The target was a DUF3253 domain-containing protein from Ruficoccus, or possibly one domain of it.

Target sequence: MDEAKMRRVIFGVTRERGESGTACPSDAARKISPYKWRALMPQIIGAARRMAADGEIVMVQNGQPVDPATAKGAFRLRLPPGKF

Starting antibody Fv, numbered sequentially along each chain: VH: DVQLQESGPSLVKPSQTLSLTCSVTGDSISIRAWSWIRKFPGNRLEYMGYVNFDGDKYYNPSLKSRISITRDTSKNQYYLDLNSVTTEDTATYYCANFGFNYWGQGTLVTVSA VL: DIVLTQSPATLSVTPGNSVSLSCRASQSVRYYLHWYQQKSHESPRLLIKYVSIRESGIPSRFRGRGRGTRFRLSINSVETEDFGMYFCQQYYSGPVTFGGGTKLEIK

Folding the sequences together gives this model.
């Protein structure tokens, strides 16, 4: 799937949650394919990690930023505070 | 292997517009957000603003009426325009991505009569 | 705007010794505090993001700690390549701001 499209959808669902909210990566996958979103999850998670590595979104676990390269388990996404 | 390079004049006269180009290679500018930062004499860094991949922009309030950041995705370039410059705008100007992991080499712009 | 105050302004150290650099914020930035190195005639280099997360390729002798308003960057066993300027930066609230820097120089 196209990297640019994944990034735009990920950013879009994250932005819809506002400055203080968070989104799940599955929100982006469901927006792309409501029926087959689970199959998209590896690609979407990969794109989210790359966006977080570029500082365009923040990967969080338990309310804290985590390392997009090494963090394990479920994570949420938020806008970088103060850069919007 | 994303690379950034600033280009533009090294000398600008007061009251004119400072115009810089950042040329990006190794990836499309349309998929990322891009920033301008400057460093004054005396090592003070100032964040100037960004342009997002969907066209949204943010400008530091200290510059808001003088600054414009634009892009041309067909050339894979983005631009800084700073209007009505004074000698206090003398600085090294950097382009960088939004997260500041990739920086250009910087270009010194001197504002002098 | 959030003011970041770095201390000391200059820190002289013999290679092999360890140092700690301070950054204090005028109000809480929670975990949104980053550290950069800039050597003479080079661009800034991202070292540490979100207080304590090293950027890829950064040696483990660089370590960050803190939360809220008080932050430190530690360099264990300083090497000659480490001399230069160090800046903290926040992007939690208002415009992005940088500290005034600490110059790390050879003693």
């Amino acid at each position: 799937m196209d990297e640019a499209k994944m990034r735009r959808v990920i950013f879009g669902v994250t932005r819809e949650r506002g400055e203080s909210g968070t989104a799940c990566p599955s929100d982006a996958a469901r927006k792309i394919s409501p029926y087959k979103w689970r199959a998209l999850m590896p690609q979407i998670i990969g794109a989210a990690r790359r966006m977080a590595a570029d500082g365009e979104i923040v990967m969080v676990q338990n309310g804290q930023p985590v390392d997009p390269a090494t963090a394990k388990g479920a994570f949420r996404l938020r806008l970088p505070p103060g850069k919007f | 292997d994303v690379q950034l390079q600033e280009s533009g004049p090294s000398l600008v006269k007061p009251s004119q517009t400072l115009s810089l180009t950042c040329s990006v290679t190794g990836d499309s500018i349309s998929i990322r957000a891009w920033s301008w930062i400057r460093k004054f004499p005396g090592n003070r860094l100032e964040y100037m603003g960004y342009v997002n991949f969907d066209g949204d922009k943010y400008y530091n309030p200290s510059l808001k009426s003088r600054i414009s950041i634009t892009r041309d995705t067909s050339k894979n370039q983005y631009y800084l325009d700073l209007n009505s410059v004074t000698t206090e705008d003398t600085a090294t100007y950097y382009c960088a991505n939004f997260g500041f992991n990739y920086w250009g080499q910087g270009t010194l712009v001197t504002v002098s009569a | 705007d959030i003011v970041l105050t770095q201390s000391p302004a200059t820190l002289s150290v013999t290679p092999g010794n360890s140092v700690s650099l301070s950054c204090r914020a005028s109000q809480s930035v929670r975990y949104y505090l980053h550290w950069y190195q800039q050597k003479s005639h080079e661009s800034p280099r991202l070292l540490i993001k979100y207080v304590s997360i090293r950027e890829s390729g950064i040696p483990s002798r660089f370590r960050g700690r803190g939360r809220g308003t008080r932050f430190r960057l530690s360099i264990n066993s300083v090497e000659t390549e480490d001399f230069g300027m160090y800046f903290c930066q926040q992007y939690y609230s208002g415009p992005v701001t940088f500290g005034g820097g600490t110059k790390l120089e050879i003693k």

All structures and effects described here were computed by a prediction model, not measured.

The first variant, R to N at heavy-chain position 32, was predicted to bind far more weakly than the parent sequence. In CDR-H1, R32 had formed a salt bridge with target D54, despite lying near the like-charged target R7. The variant had no reliable pose, but a short, neutral asparagine presumably could not replace that bridge.

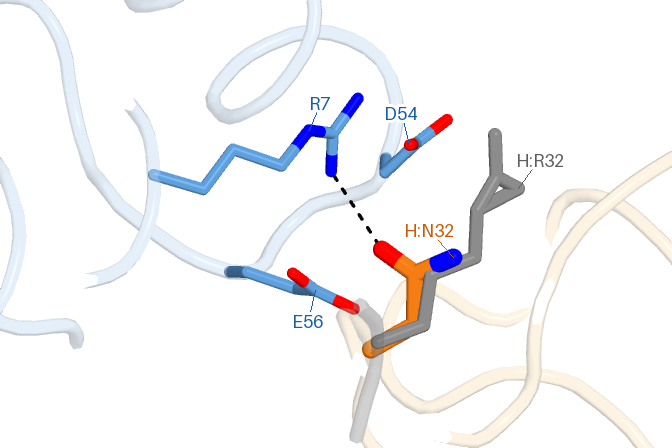
Heavy-chain R to N at position 32 with target R7, D54 and E56, the old side chain in gray, the new in orange and the target in blue. These views use one predicted model apiece and draw its polar contacts as dashes; the text goes by what most predictions agree on, which may be fewer bonds.

After R to K at the same position, predicted affinity stood about level with that of the parent sequence. Lysine kept the salt bridge, remained near target R7 and packed against target D54 and E56. A long, positive side chain seemed to be what mattered here.

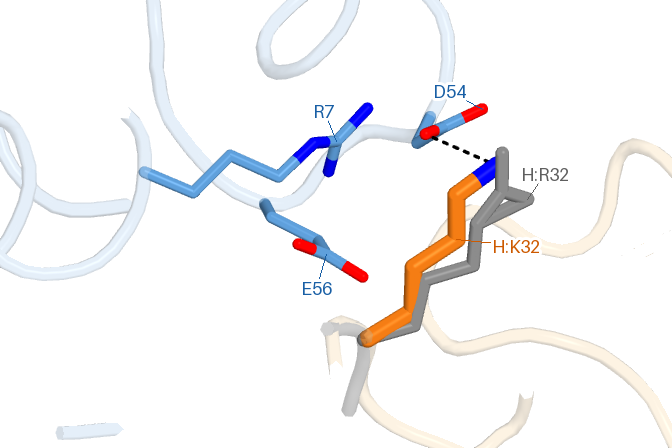
Heavy-chain R to K at position 32 with target R7, D54 and E56.

The binder bearing Y to Q at light-chain position 50 engaged the target far less tightly in the model. This CDR-L2 tyrosine had rested on target V58 and P65. No trustworthy pose emerged, though a flexible, polar glutamine would likely cover that nonpolar patch poorly compared with a flat ring.

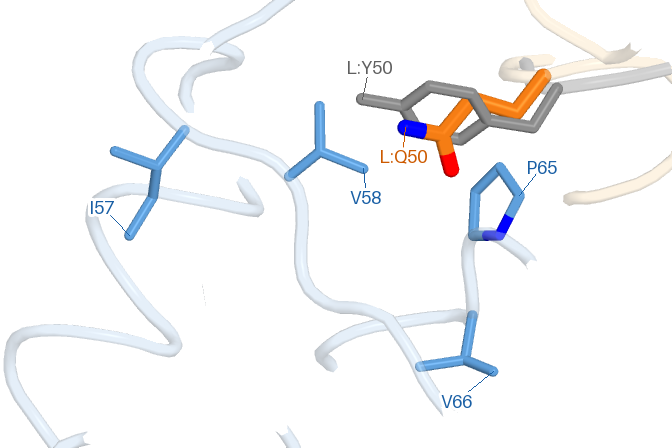
Light-chain Y to Q at position 50 with target I57, V58, P65 and V66.

Pairing Y to W at heavy-chain position 58 with S to N at light-chain position 93 gave a weaker predicted hit than the parent sequence. In CDR-H2, Y58 had packed against target F84, whereas tryptophan found no lasting contact. In CDR-L3, asparagine only grazed target G82, as serine had. Light-chain Y31 also lost its hydrogen bond to target Q64. The lost ring packing was a plausible cause, but neither swap was tried alone.

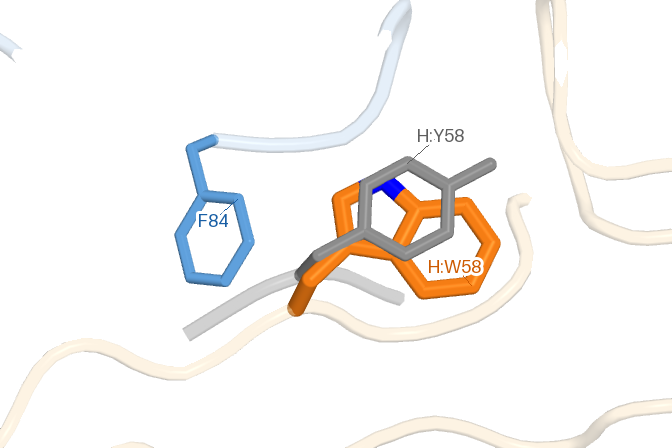
Heavy-chain Y to W at position 58 with target F84.

In this model, I to V at light-chain position 53 appeared to leave the binder worse at binding. The CDR-L2 isoleucine had lain against target V66 and D67, while valine reached only D67. Being one carbon shorter apparently cost it a useful hydrophobic contact.

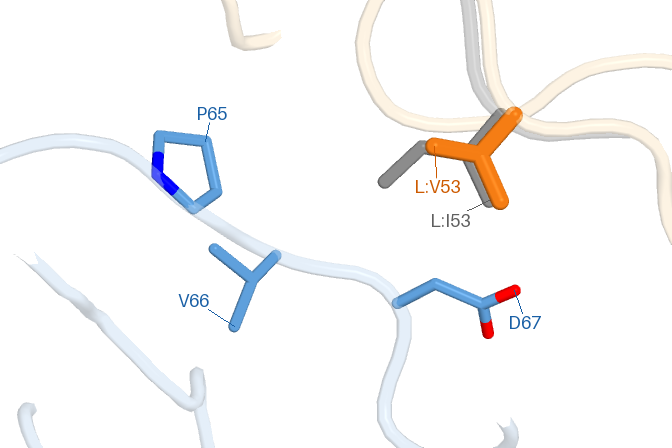
Light-chain I to V at position 53 with target P65, V66 and D67.

For G to E at heavy-chain position 99, the model expected binding to fall steeply. The backbone of this CDR-H3 glycine had hydrogen-bonded to the backbone of target D54. The variant could not be placed with confidence, but so close an approach probably left little room for a side chain, particularly an acidic one near target D54 and E56.

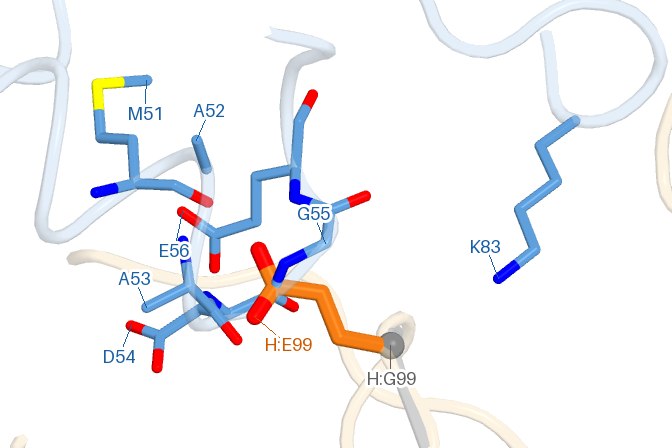
Heavy-chain G to E at position 99, laid onto the parent sequence's pose, with target M51 through E56 and K83.

The variant with S to K at light-chain position 93 was expected to bind more strongly, and it became the parent sequence. Lysine, like serine before it, merely brushed target G82, so the contacts did not explain the gain.

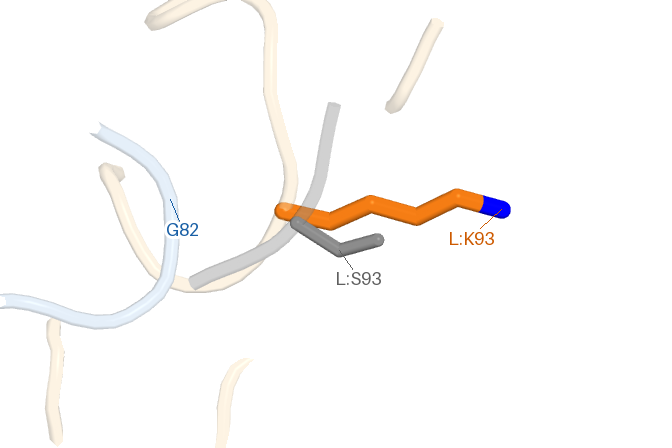
Light-chain S to K at position 93 with target G82.

Computed affinity after Y to V at light-chain position 92 roughly matched that of the parent sequence, and the swap was not kept. Both residues packed against target P81 and made a backbone hydrogen bond with target G82, while heavy-chain Y58 gained contact with target K83. This CDR-L3 position seemed not to need a ring.

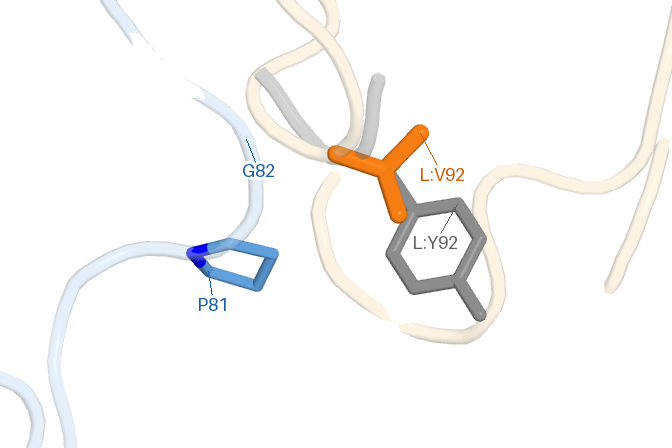
Light-chain Y to V at position 92 with target P81 and G82.

With I to W at light-chain position 53, the binder was modelled as holding the target less tightly. Tryptophan retained target V66 and D67 and also reached P65, but light-chain Y32 and Y50 both lost contact with target V58. The bulky ring may have gained its own packing by displacing its neighbors.

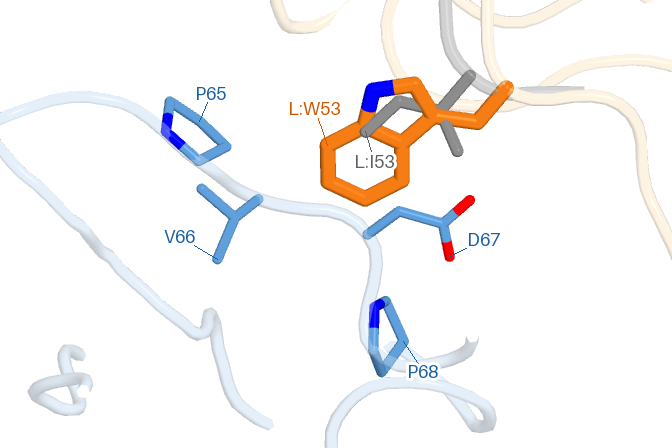
Light-chain I to W at position 53 with target P65, V66, D67 and P68.

Swapping F to Y at heavy-chain position 98 produced a predicted hit comparable to the parent sequence, which stayed unchanged. Either CDR-H3 ring packed against target G55, E56 and K83, with a backbone hydrogen bond to K83. Tyrosine also touched target P80, but its added hydroxyl brought no evident benefit.

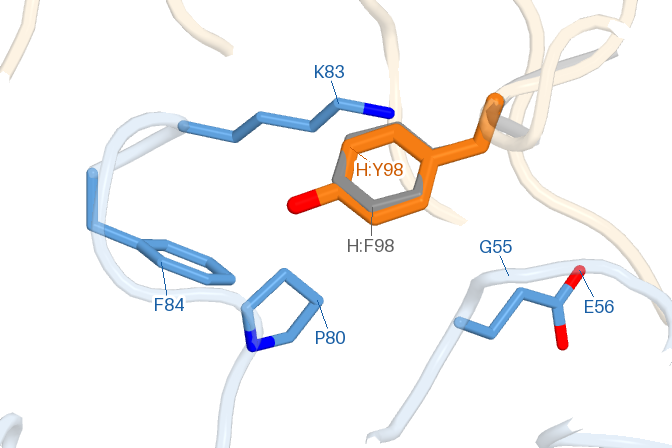
Heavy-chain F to Y at position 98 with target G55, E56, P80, K83 and F84.

Y to D at heavy-chain position 102 appeared, in the model, to make a poorer binder. The CDR-H3 tyrosine had only skimmed target D54, and aspartate made no persistent contact. So small a change in contacts explained little, although extra negative charge near D54 may have been unfavorable.

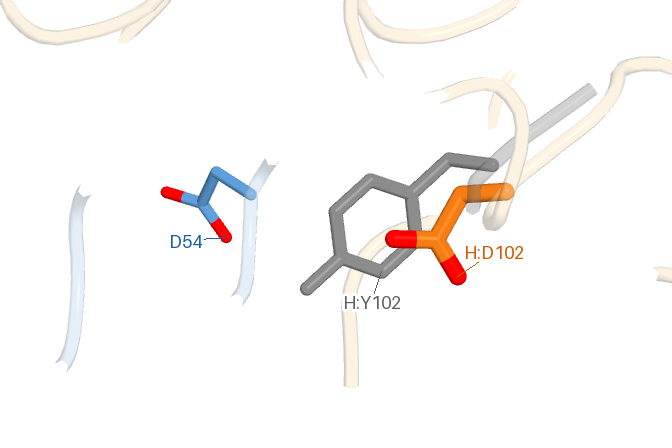
Heavy-chain Y to D at position 102 with target D54.

For I to E at light-chain position 53, binding was expected to drop sharply. Glutamate touched target D67 and hydrogen-bonded to its backbone, but it gave up target V66 and set one negative charge beside another. Light-chain Y31 also lost its hydrogen bond to target Q64. Together with the valine and tryptophan variants, this suggested a site suited to a medium-sized nonpolar residue.

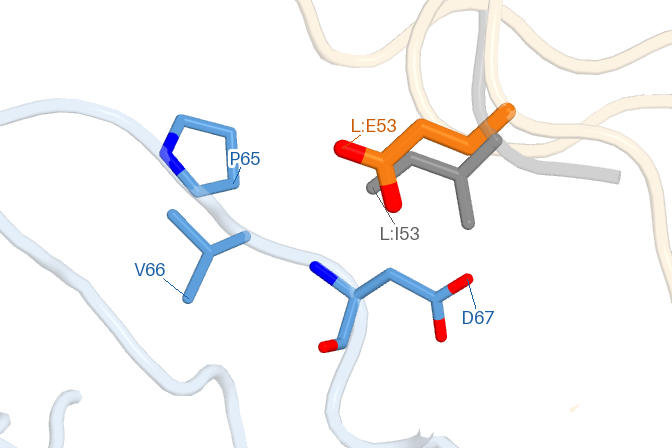
Light-chain I to E at position 53 with target P65, V66 and D67.

The variant carrying A to G at heavy-chain position 33 was predicted to show stronger binding and became the new parent sequence. Glycine kept alanine's backbone hydrogen bond to target E56, and nearby heavy-chain I31 gained packing against target R7. Removing the methyl group may have let CDR-H1 settle closer to the target.

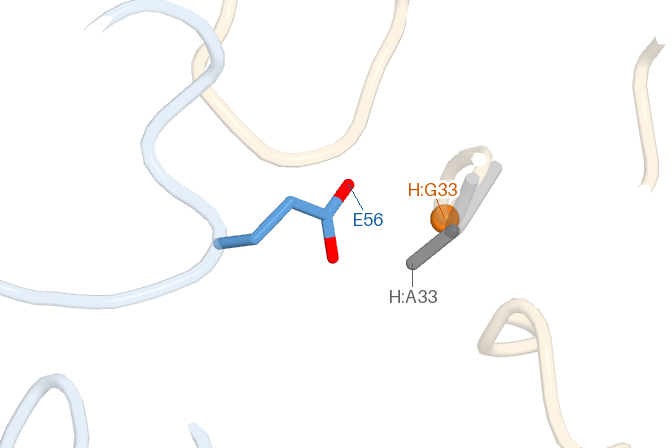
Heavy-chain A to G at position 33 with target E56.

After I to Q at heavy-chain position 31, modelled affinity stood below that of the parent sequence. Isoleucine had packed against A4 and R7 on a target helix. Glutamine kept the backbone hydrogen bond to R7 but packed against target E3 and A4 instead, and heavy-chain R32 lost its packing against target D54. A branched, nonpolar side chain probably fitted better along the hydrocarbon stem of R7.

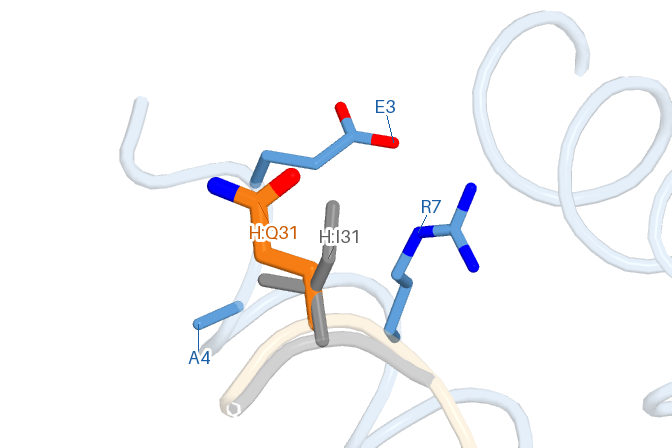
Heavy-chain I to Q at position 31 with target E3, A4 and R7.

The binder bearing N to W at heavy-chain position 52 and Y to M at light-chain position 92 was predicted to engage the target more tightly, and both swaps were kept. In CDR-H2, asparagine had scarcely reached target F11, E56 and F84, whereas tryptophan packed against them all. Methionine stayed on target P81 but lost the backbone hydrogen bond with target G82. Elsewhere in the light chain, G94 gained a backbone hydrogen bond with G82, Y91 gained packing against P81, and V96 against target K83. A large ring meeting the target's phenylalanines was an appealing explanation, but neither swap was isolated.

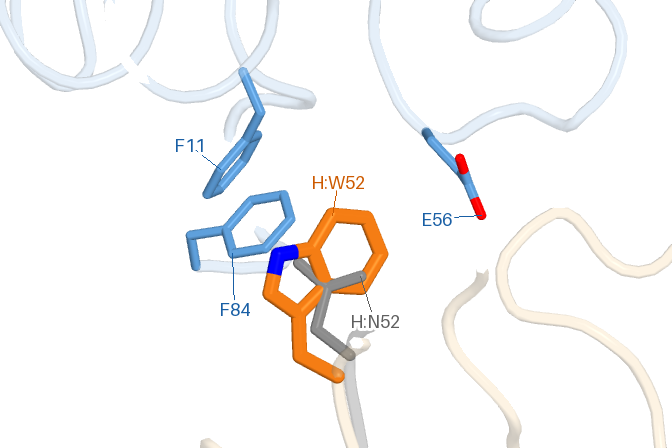
Heavy-chain N to W at position 52 with target F11, E56 and F84.

That variant was the best overall, with a confidently modelled interface and far stronger predicted binding than the starting design. It carried heavy-chain G33 and W52 and light-chain M92 and K93.

Final sequence: VH: DVQLQESGPSLVKPSQTLSLTCSVTGDSISIRGWSWIRKFPGNRLEYMGYVWFDGDKYYNPSLKSRISITRDTSKNQYYLDLNSVTTEDTATYYCANFGFNYWGQGTLVTVSA VL: DIVLTQSPATLSVTPGNSVSLSCRASQSVRYYLHWYQQKSHESPRLLIKYVSIRESGIPSRFRGRGRGTRFRLSINSVETEDFGMYFCQQYMKGPVTFGGGTKLEIK

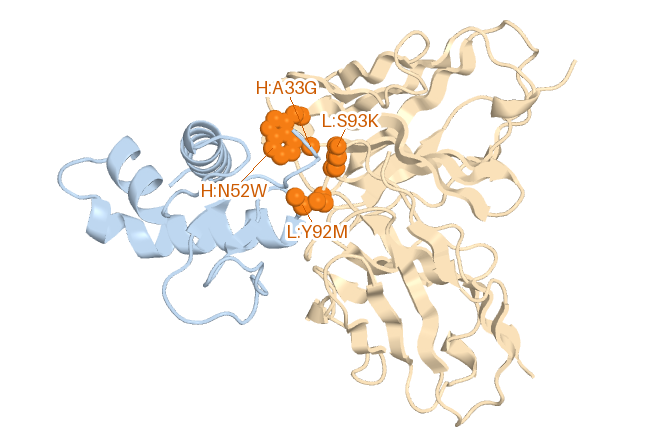
The final complex, with the target in pale blue, the binder in pale orange and side chains that differ from the start as orange spheres.

On the heavy chain, the predictions favored a long, positive residue at position 32 for target D54, isoleucine at 31 against target A4 and R7, and glycine at 33 and 99, where the backbone made the hydrogen bonds. Either phenylalanine or tyrosine served at 98. The best design also placed W52 against target F11 and F84 and retained a salt bridge from heavy-chain D56 to target R15.

On the light chain, they favored tyrosine at 50 over target V58 and P65, and isoleucine at 53 against target V66 and D67. Position 92 accepted varied side chains able to pack on target P81, and lysine was preferred at 93 for reasons that remained unclear. The predictions argued against acidic swaps near target D54 or D67, against losing the positive charge at heavy-chain 32, against glutamine at heavy-chain 31 or light-chain 50, and against either shrinking or enlarging light-chain 53.